Q: What surface does the binder cover on this target, carbon monoxide dehydrogenase from Candidatus Marsarchaeota group 2?

The target sequence, possibly a single domain: MGPEKTISGMIEVEAPPELVLNTIRNIANIERLAPGIQKVVWVDPLKSAARVLVNMKIGSISFEREVDITIKPLGEGAQIDSATYGLEFQALIRVTGFAGGSRIEYTVSGKPTSFAGRIVLDALGERVIQEFSRDFQVKLTSALSGV

The starting minibinder, 81 residues long: HLSPKEQKYLAPQEFLLKFLDKQVEKYVDEYLREHSGGGDEDSEESKEERQKVRDEFYEEAQEVIQELLEDIRKQLEKEEQ

This is the structural model for those sequences.
Amino acid sequence: MGPEKTISGMIEVEAPPELVLNTIRNIANIERLAPGIQKVVWVDPLKSAARVLVNMKIGSISFEREVDITIKPLGEGAQIDSATYGLEFQALIRVTGFAGGSRIEYTVSGKPTSFAGRIVLDALGERVIQEFSRDFQVKLTSALSGV
Amino acid sequence: HLSPKEQKYLAPQEFLLKFLDKQVEKYVDEYLREHSGGGDEDSEESKEERQKVRDEFYEEAQEVIQELLEDIRKQLEKEEQ
Repeated sequence: MGPEKTISGMIEVEAPPELVLNTIRNIANIERLAPGIQKVVWVDPLKSAARVLVNMKIGSISFEREVDITIKPLGEGAQIDSATYGLEFQALIRVTGFAGGSRIEYTVSGKPTSFAGRIVLDALGERVIQEFSRDFQVKLTSALSGV
Repeated sequence: HLSPKEQKYLAPQEFLLKFLDKQVEKYVDEYLREHSGGGDEDSEESKEERQKVRDEFYEEAQEVIQELLEDIRKQLEKEEQ
């Protein structure tokens, strides 16, 4: 296929790790956790899934797309998955406790699952992944601050 | 002859189709480099192999690219309202 695009980051928050894990593993919080969501179409807590309307941009054209998102617990963290246009998007989150709160490490990636997906990922550009990661960091910090 | 909606749709369509062509040639080059080595690139057999690989890539990509173009068309129609 083609190369995936990946970016990692880290934040520290005062919230204890148990609270952080409960927050990031709860699909009902998806709009608070993920940037770019224009509307939540539905949430299914039993399947840990949601359908959301996201804003996408190719070149100078912005458009909206419904995508399904799932959250799974993973070790001391969570895995957030979605797919569209022959691309798989994933955020891997790991939470580590320390005396001042929690350290949250994340990796955001986009991986083509088809040749068409590679074309779409290349058209979106590396900047989209970088902007998503920065916005994700801001959202996580805001969602978990002051607890 | 073209409506305002059709004119606005042409630029993203042209961009994606040109981008598709560029990516197909790049991916075909990568594939053949990995699977053919330094054979005679100008032979009729090499040209036929390249075209077959190209056709397979276009066939695989076509449905998703059309889905993307339709989503862009829908967005442009919403902006016209």

A: The binder's two helices cover a largely hydrophobic patch: a target helix carrying F115, A116, I119 and A123, strands carrying I58, I61 and F63, and a loop carrying Y85. Charged target residues E64, R65, R118 and D122 lie alongside. None of these binders has been made or tested, so every structure and outcome is computed. Edited residues are the binder's, and the partners they touch are the target's.

Q: The first trial is F15Y/F19V, in helix 1, where F15 rests on I58 and F19 on A123. Is the variant predicted to bind less well than the start?

A: No, better, so it becomes the current lead. Y15 keeps I58 and hydrogen-bonds to the backbone of A123, while V19 touches I119, D122 and A123. Binder Q23 gains a hydrogen bond to D122. The added hydroxyl and smaller neighbour may seat the helix more snugly, though their effects cannot be separated.

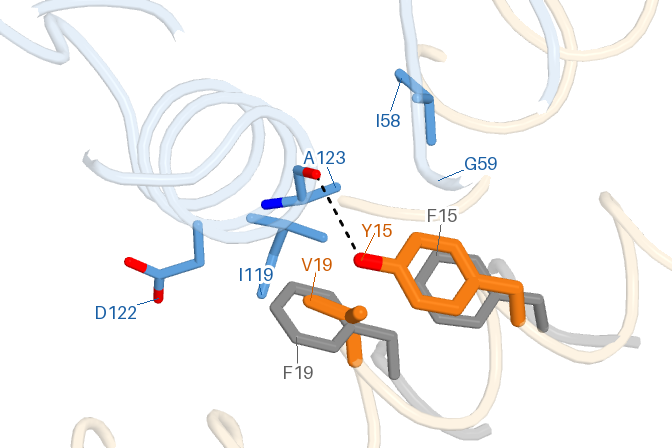
F15Y/F19V near target I58, I119, D122 and A123, with old side chains gray, new ones orange and target residues blue. Here and below, any dashes link polar atoms that lie close in one sampled model; only those that persist from model to model count as bonds in the text.

Q: In helix 2, A61 lies against F115. Does A61G tend to improve or spoil predicted binding?

A: It improves it greatly and joins the lead. Glycine only grazes F115 and I119, but binder K22 and E30 gain salt bridges to D122 and R118, and binder E60 bonds to the backbone of A116. Removing the methyl probably lets the target helix settle closer.

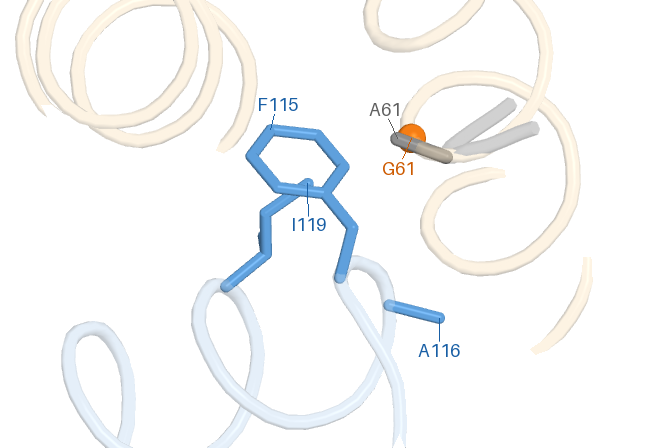
A61G beside target F115, A116 and I119.

Q: K8 has no steady partner, while V64 sits against Y85, A116 and V120. How does K8R/V64T affect recognition?

A: Predicted recognition suffers, so the lead stands. R8 brushes I61, and T64 keeps only A116. A hydroxyl in this hydrophobic spot is the likelier cause.

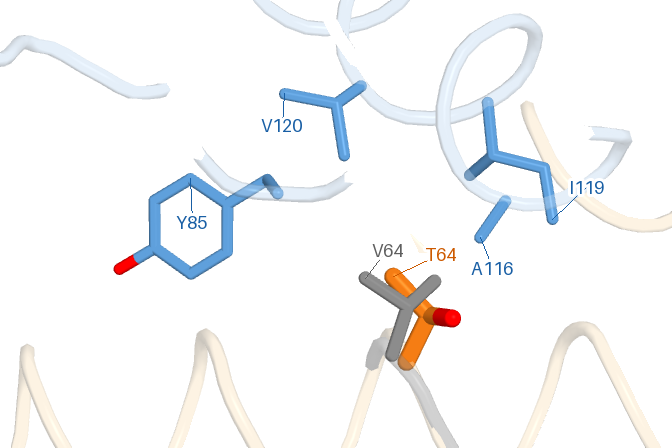
V64T with target Y85, A116, I119 and V120.

Q: D71 touches F63, forms a salt bridge with R65 and hydrogen-bonds to Y85. Characterise the outcome of D71P.

A: Predicted binding is severely impaired. Proline retains F63 but loses both polar links. It probably also distorts helix 2, since binder E60, V64 and L68 all lose contacts.

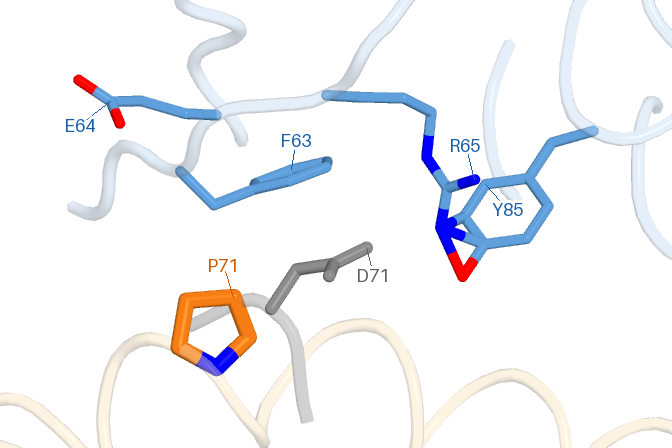
D71P with target F63, E64, R65 and Y85.

Q: L68 nestles against F63 and Y85, and K78 pairs with E64. Report the expected outcome of L68R/K78H.

A: Likely far worse than the lead. The complex cannot be modelled reliably, so new contacts are unknown. Burying a charge between aromatic rings could be costly, as could weakening the salt bridge.

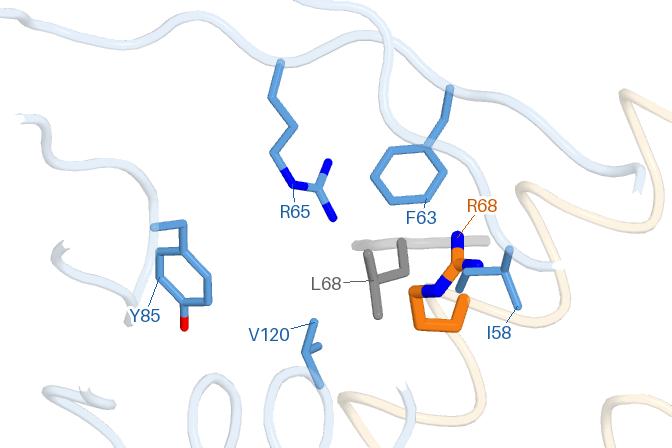
L68R among target I58, F63, R65, Y85 and V120.

Q: Assume K8R/K22R, changing the unpartnered K8 and the lysine paired with D122. Is binding predicted to drop?

A: No, it stays about level, and the lead is unchanged. R22 preserves the salt bridge and R8 skims I61, so either positive side chain seems to serve. This also strengthens the case against V64T.

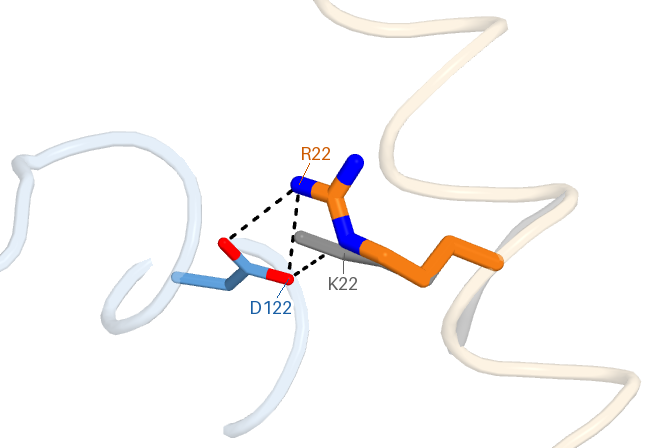
K22R opposite target D122.

Q: E30 forms a salt bridge with R118. Does the E30D variant bind less well?

A: It is predicted to bind about as well and is not kept. The shorter acid still reaches R118, whose flexibility presumably absorbs the difference.

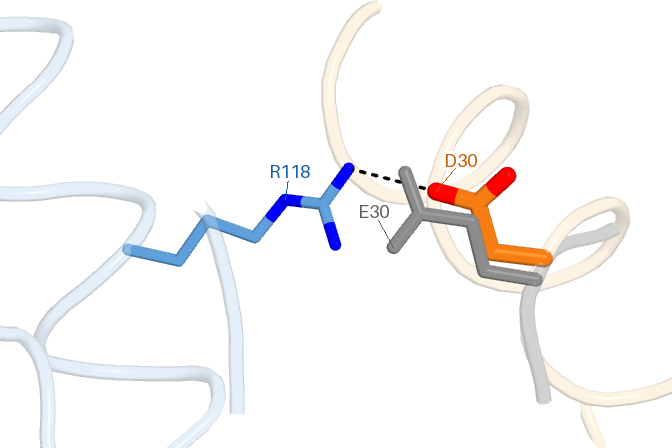
E30D opposite target R118.

Q: V19 touches I119, D122 and A123, D21 has no steady partner, and F57 lies on F115. Does V19I/D21R/F57K help or hurt?

A: It hurts predicted binding badly, leaving no trustworthy model of the complex. Without contacts to inspect, none of these edits can be singled out.

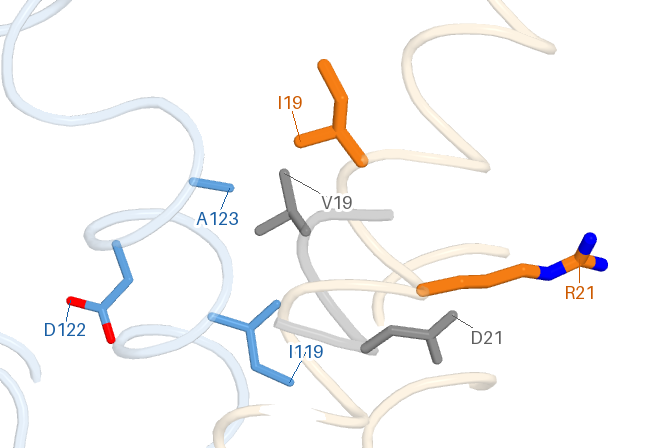
V19I and D21R, with target I119, D122 and A123.

Q: What does L68Y do to recognition, replacing the leucine against F63 and Y85?

A: Predicted recognition suffers greatly, and the binder's placement becomes uncertain. This edit acts alone, suggesting that the site cannot accommodate a bulky ring with a polar tip.

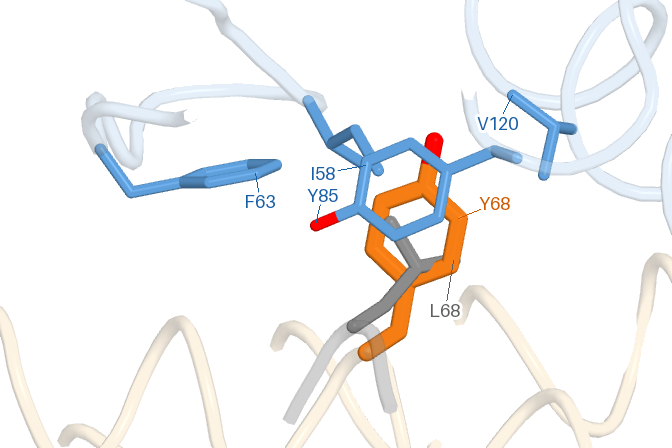
L68Y among target I58, F63, Y85 and V120.

Q: V64 meets Y85, A116 and V120, and L68 meets F63 and Y85. Characterise V64L/L68E.

A: Severely impaired in the prediction, again with no dependable structure. Leucine may crowd its site, and glutamate would put charge against hydrophobic surface. Either could be responsible.

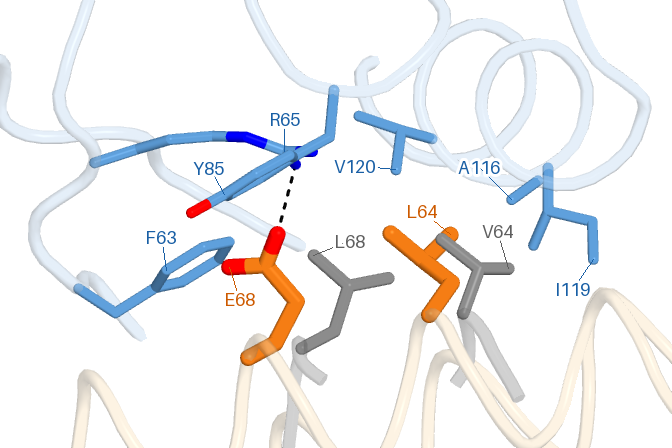
V64L/L68E with target F63, R65, Y85, A116, I119 and V120.

Q: K22 pairs with D122, E67 pairs with R65 and touches Y85, and Q75 rests on F63. What is expected of K22N/E67Q/Q75N?

A: Likely weaker binding than the lead. N22 loses steady contact, and Q67 keeps only Y85. N75 holds F63 and adds a hydrogen bond to the backbone of E64, which apparently cannot offset the lost salt bridges.

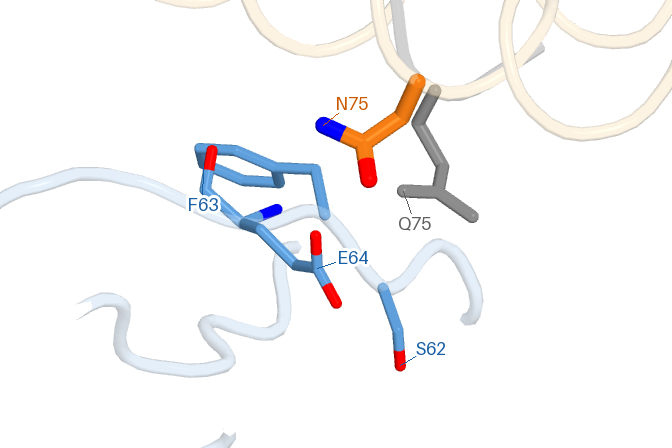
Q75N beside target S62, F63 and E64.

Q: Assume Y27V/E67R/D71F. Y27 lies on F115 and R118, while both acids engage R65 and Y85, and D71 also touches F63. Is binding predicted to drop?

A: Yes, steeply. V27 keeps its partners, R67 hydrogen-bonds to Y85, and F71 contacts F63 and E64. However, target R65 loses both salt bridges and has another positive charge nearby, a plausible cause.

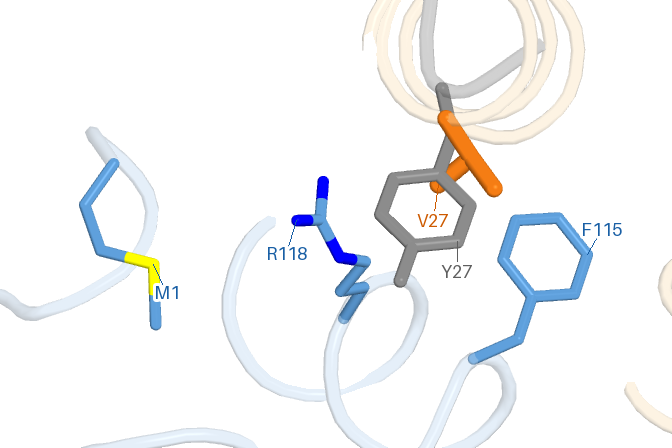
Y27V with target M1, F115 and R118.

Q: Y15 touches I58 and bonds to the backbone of A123, whereas I65 only grazes I119. Does Y15I/I65F bind less well?

A: Yes, much less well in the prediction. I15 moves to I61, and F65 presses on A116 and I119. Binder V19 and K22 both lose D122. The missing hydrogen bond, the added bulk or both may displace helix 1.

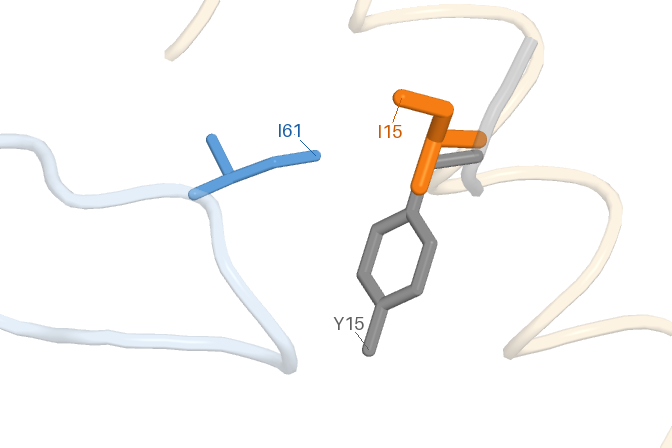
Y15I near target I61, with the old binder overlaid on the new pose.

Q: Q23 touches F115 and I119 and hydrogen-bonds to R118 and D122. F57 lies on F115. Does Q23W/F57I improve or spoil binding?

A: It is predicted to spoil it. I57 keeps F115, and W23 still bonds to D122 but loses I119 and the bond to R118. Binder E30 loses its salt bridge too, so the large ring may disturb the network around R118.

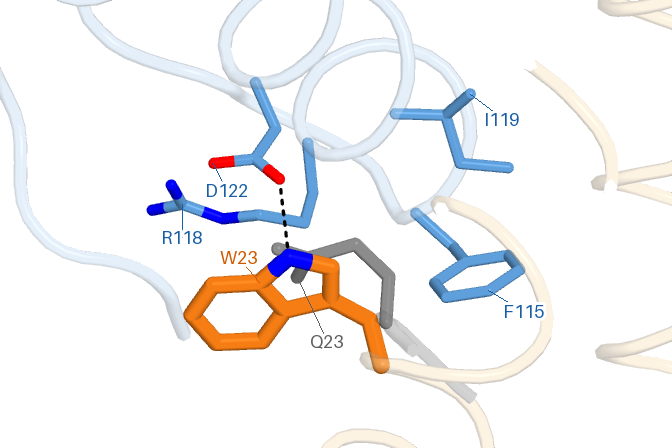
Q23W with target F115, R118, I119 and D122.

Q: E60 bonds to the backbone of F115 and A116, and L68 sits against F63 and Y85. How does E60P/L68I affect recognition?

A: Predicted recognition suffers greatly. I68 keeps both partners and adds I58, while P60 scarcely reaches A116. Proline is the likelier culprit, as it drops the hydrogen bonds and may bend helix 2.

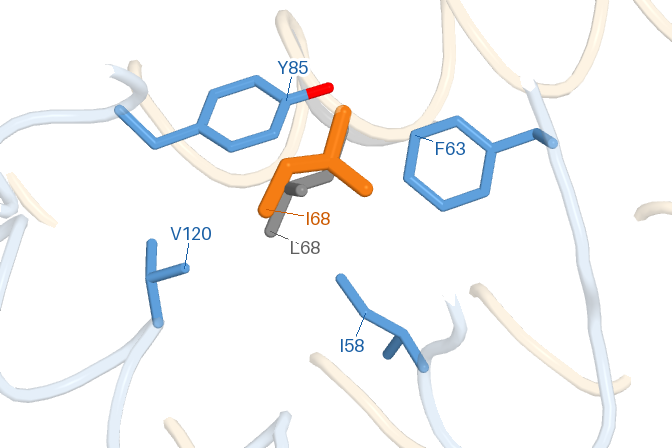
L68I among target I58, F63, Y85 and V120.

Q: Y27 contacts F115 and R118, and L68 contacts F63 and Y85. Characterise Y27E/L68V.

A: Predicted binding is essentially unchanged, so the lead stays. E27 keeps both partners and adds a salt bridge to R118, while V68 holds only Y85. A gain may cancel a loss, or both edits may be mild.

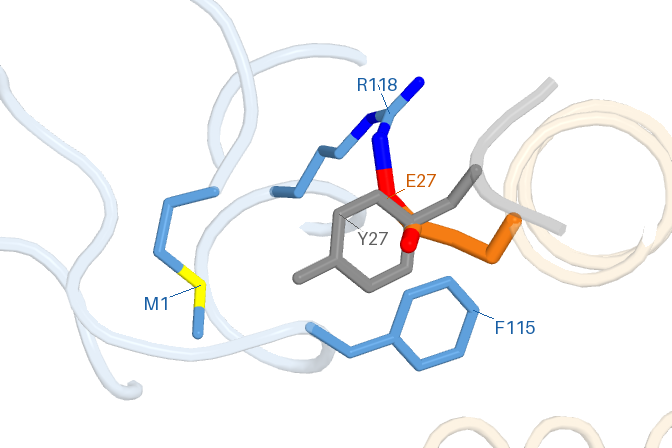
Y27E with target M1, F115 and R118.

Q: K8 lacks a steady partner, L20 touches F115 and I119, and F57 lies on F115. Report the expected outcome of K8R/L20M/F57K.

A: Likely improved, and this becomes the lead. R8 brushes I61, M20 touches only I119, and K57 still rests on F115, presumably through its hydrocarbon stem. Some contacts disappear, including binder E60's bond to A116, so the contacts do not explain the gain. F57K evidently can be tolerated, which shifts suspicion for the earlier loss toward V19I or D21R.

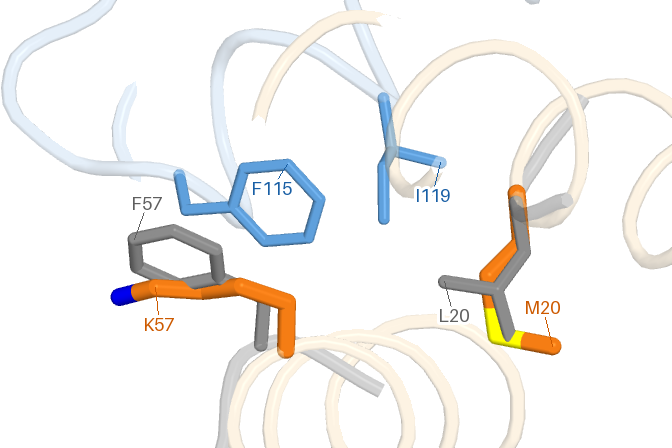
L20M and F57K beside target F115 and I119.

Q: Which design is best overall?

A: That last lead, which carries K8R/F15Y/F19V/L20M/F57K/A61G. It has a confidently modelled interface and is predicted to bind far better than the start.

Its sequence: HLSPKEQRYLAPQEYLLKVMDKQVEKYVDEYLREHSGGGDEDSEESKEERQKVRDEKYEEGQEVIQELLEDIRKQLEKEEQ

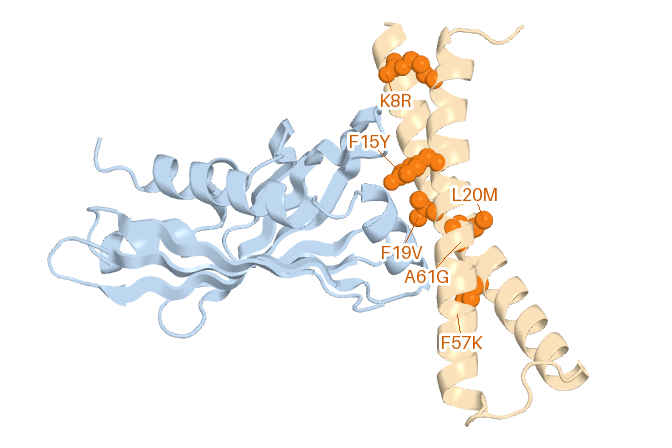
The final complex, target pale blue and binder pale orange, with side chains that differ from the start as orange spheres.

Q: What does this target want from a binder?

A: The predictions favor a close hydrophobic fit bordered by complementary charges. On binder helix 2, that means glycine at 61 beside the target helix, valine at 64, and a modest aliphatic residue such as leucine at 68 against F63 and Y85. On helix 1, they favor tyrosine at 15, reaching the backbone of A123, together with valine at 19, and glutamine at 23 linking R118 and D122.

Around that core, they favor a positive side chain at binder position 22 for D122, an acid at 30 for R118, and acids at 67 and 71 for R65. Positions 8, 27 and 57 appear more forgiving. They disfavor proline within helix 2, charge or a bulky ring at 68, a polar group at 64, and giving up salt bridges, although several of these lessons rest on edits made together.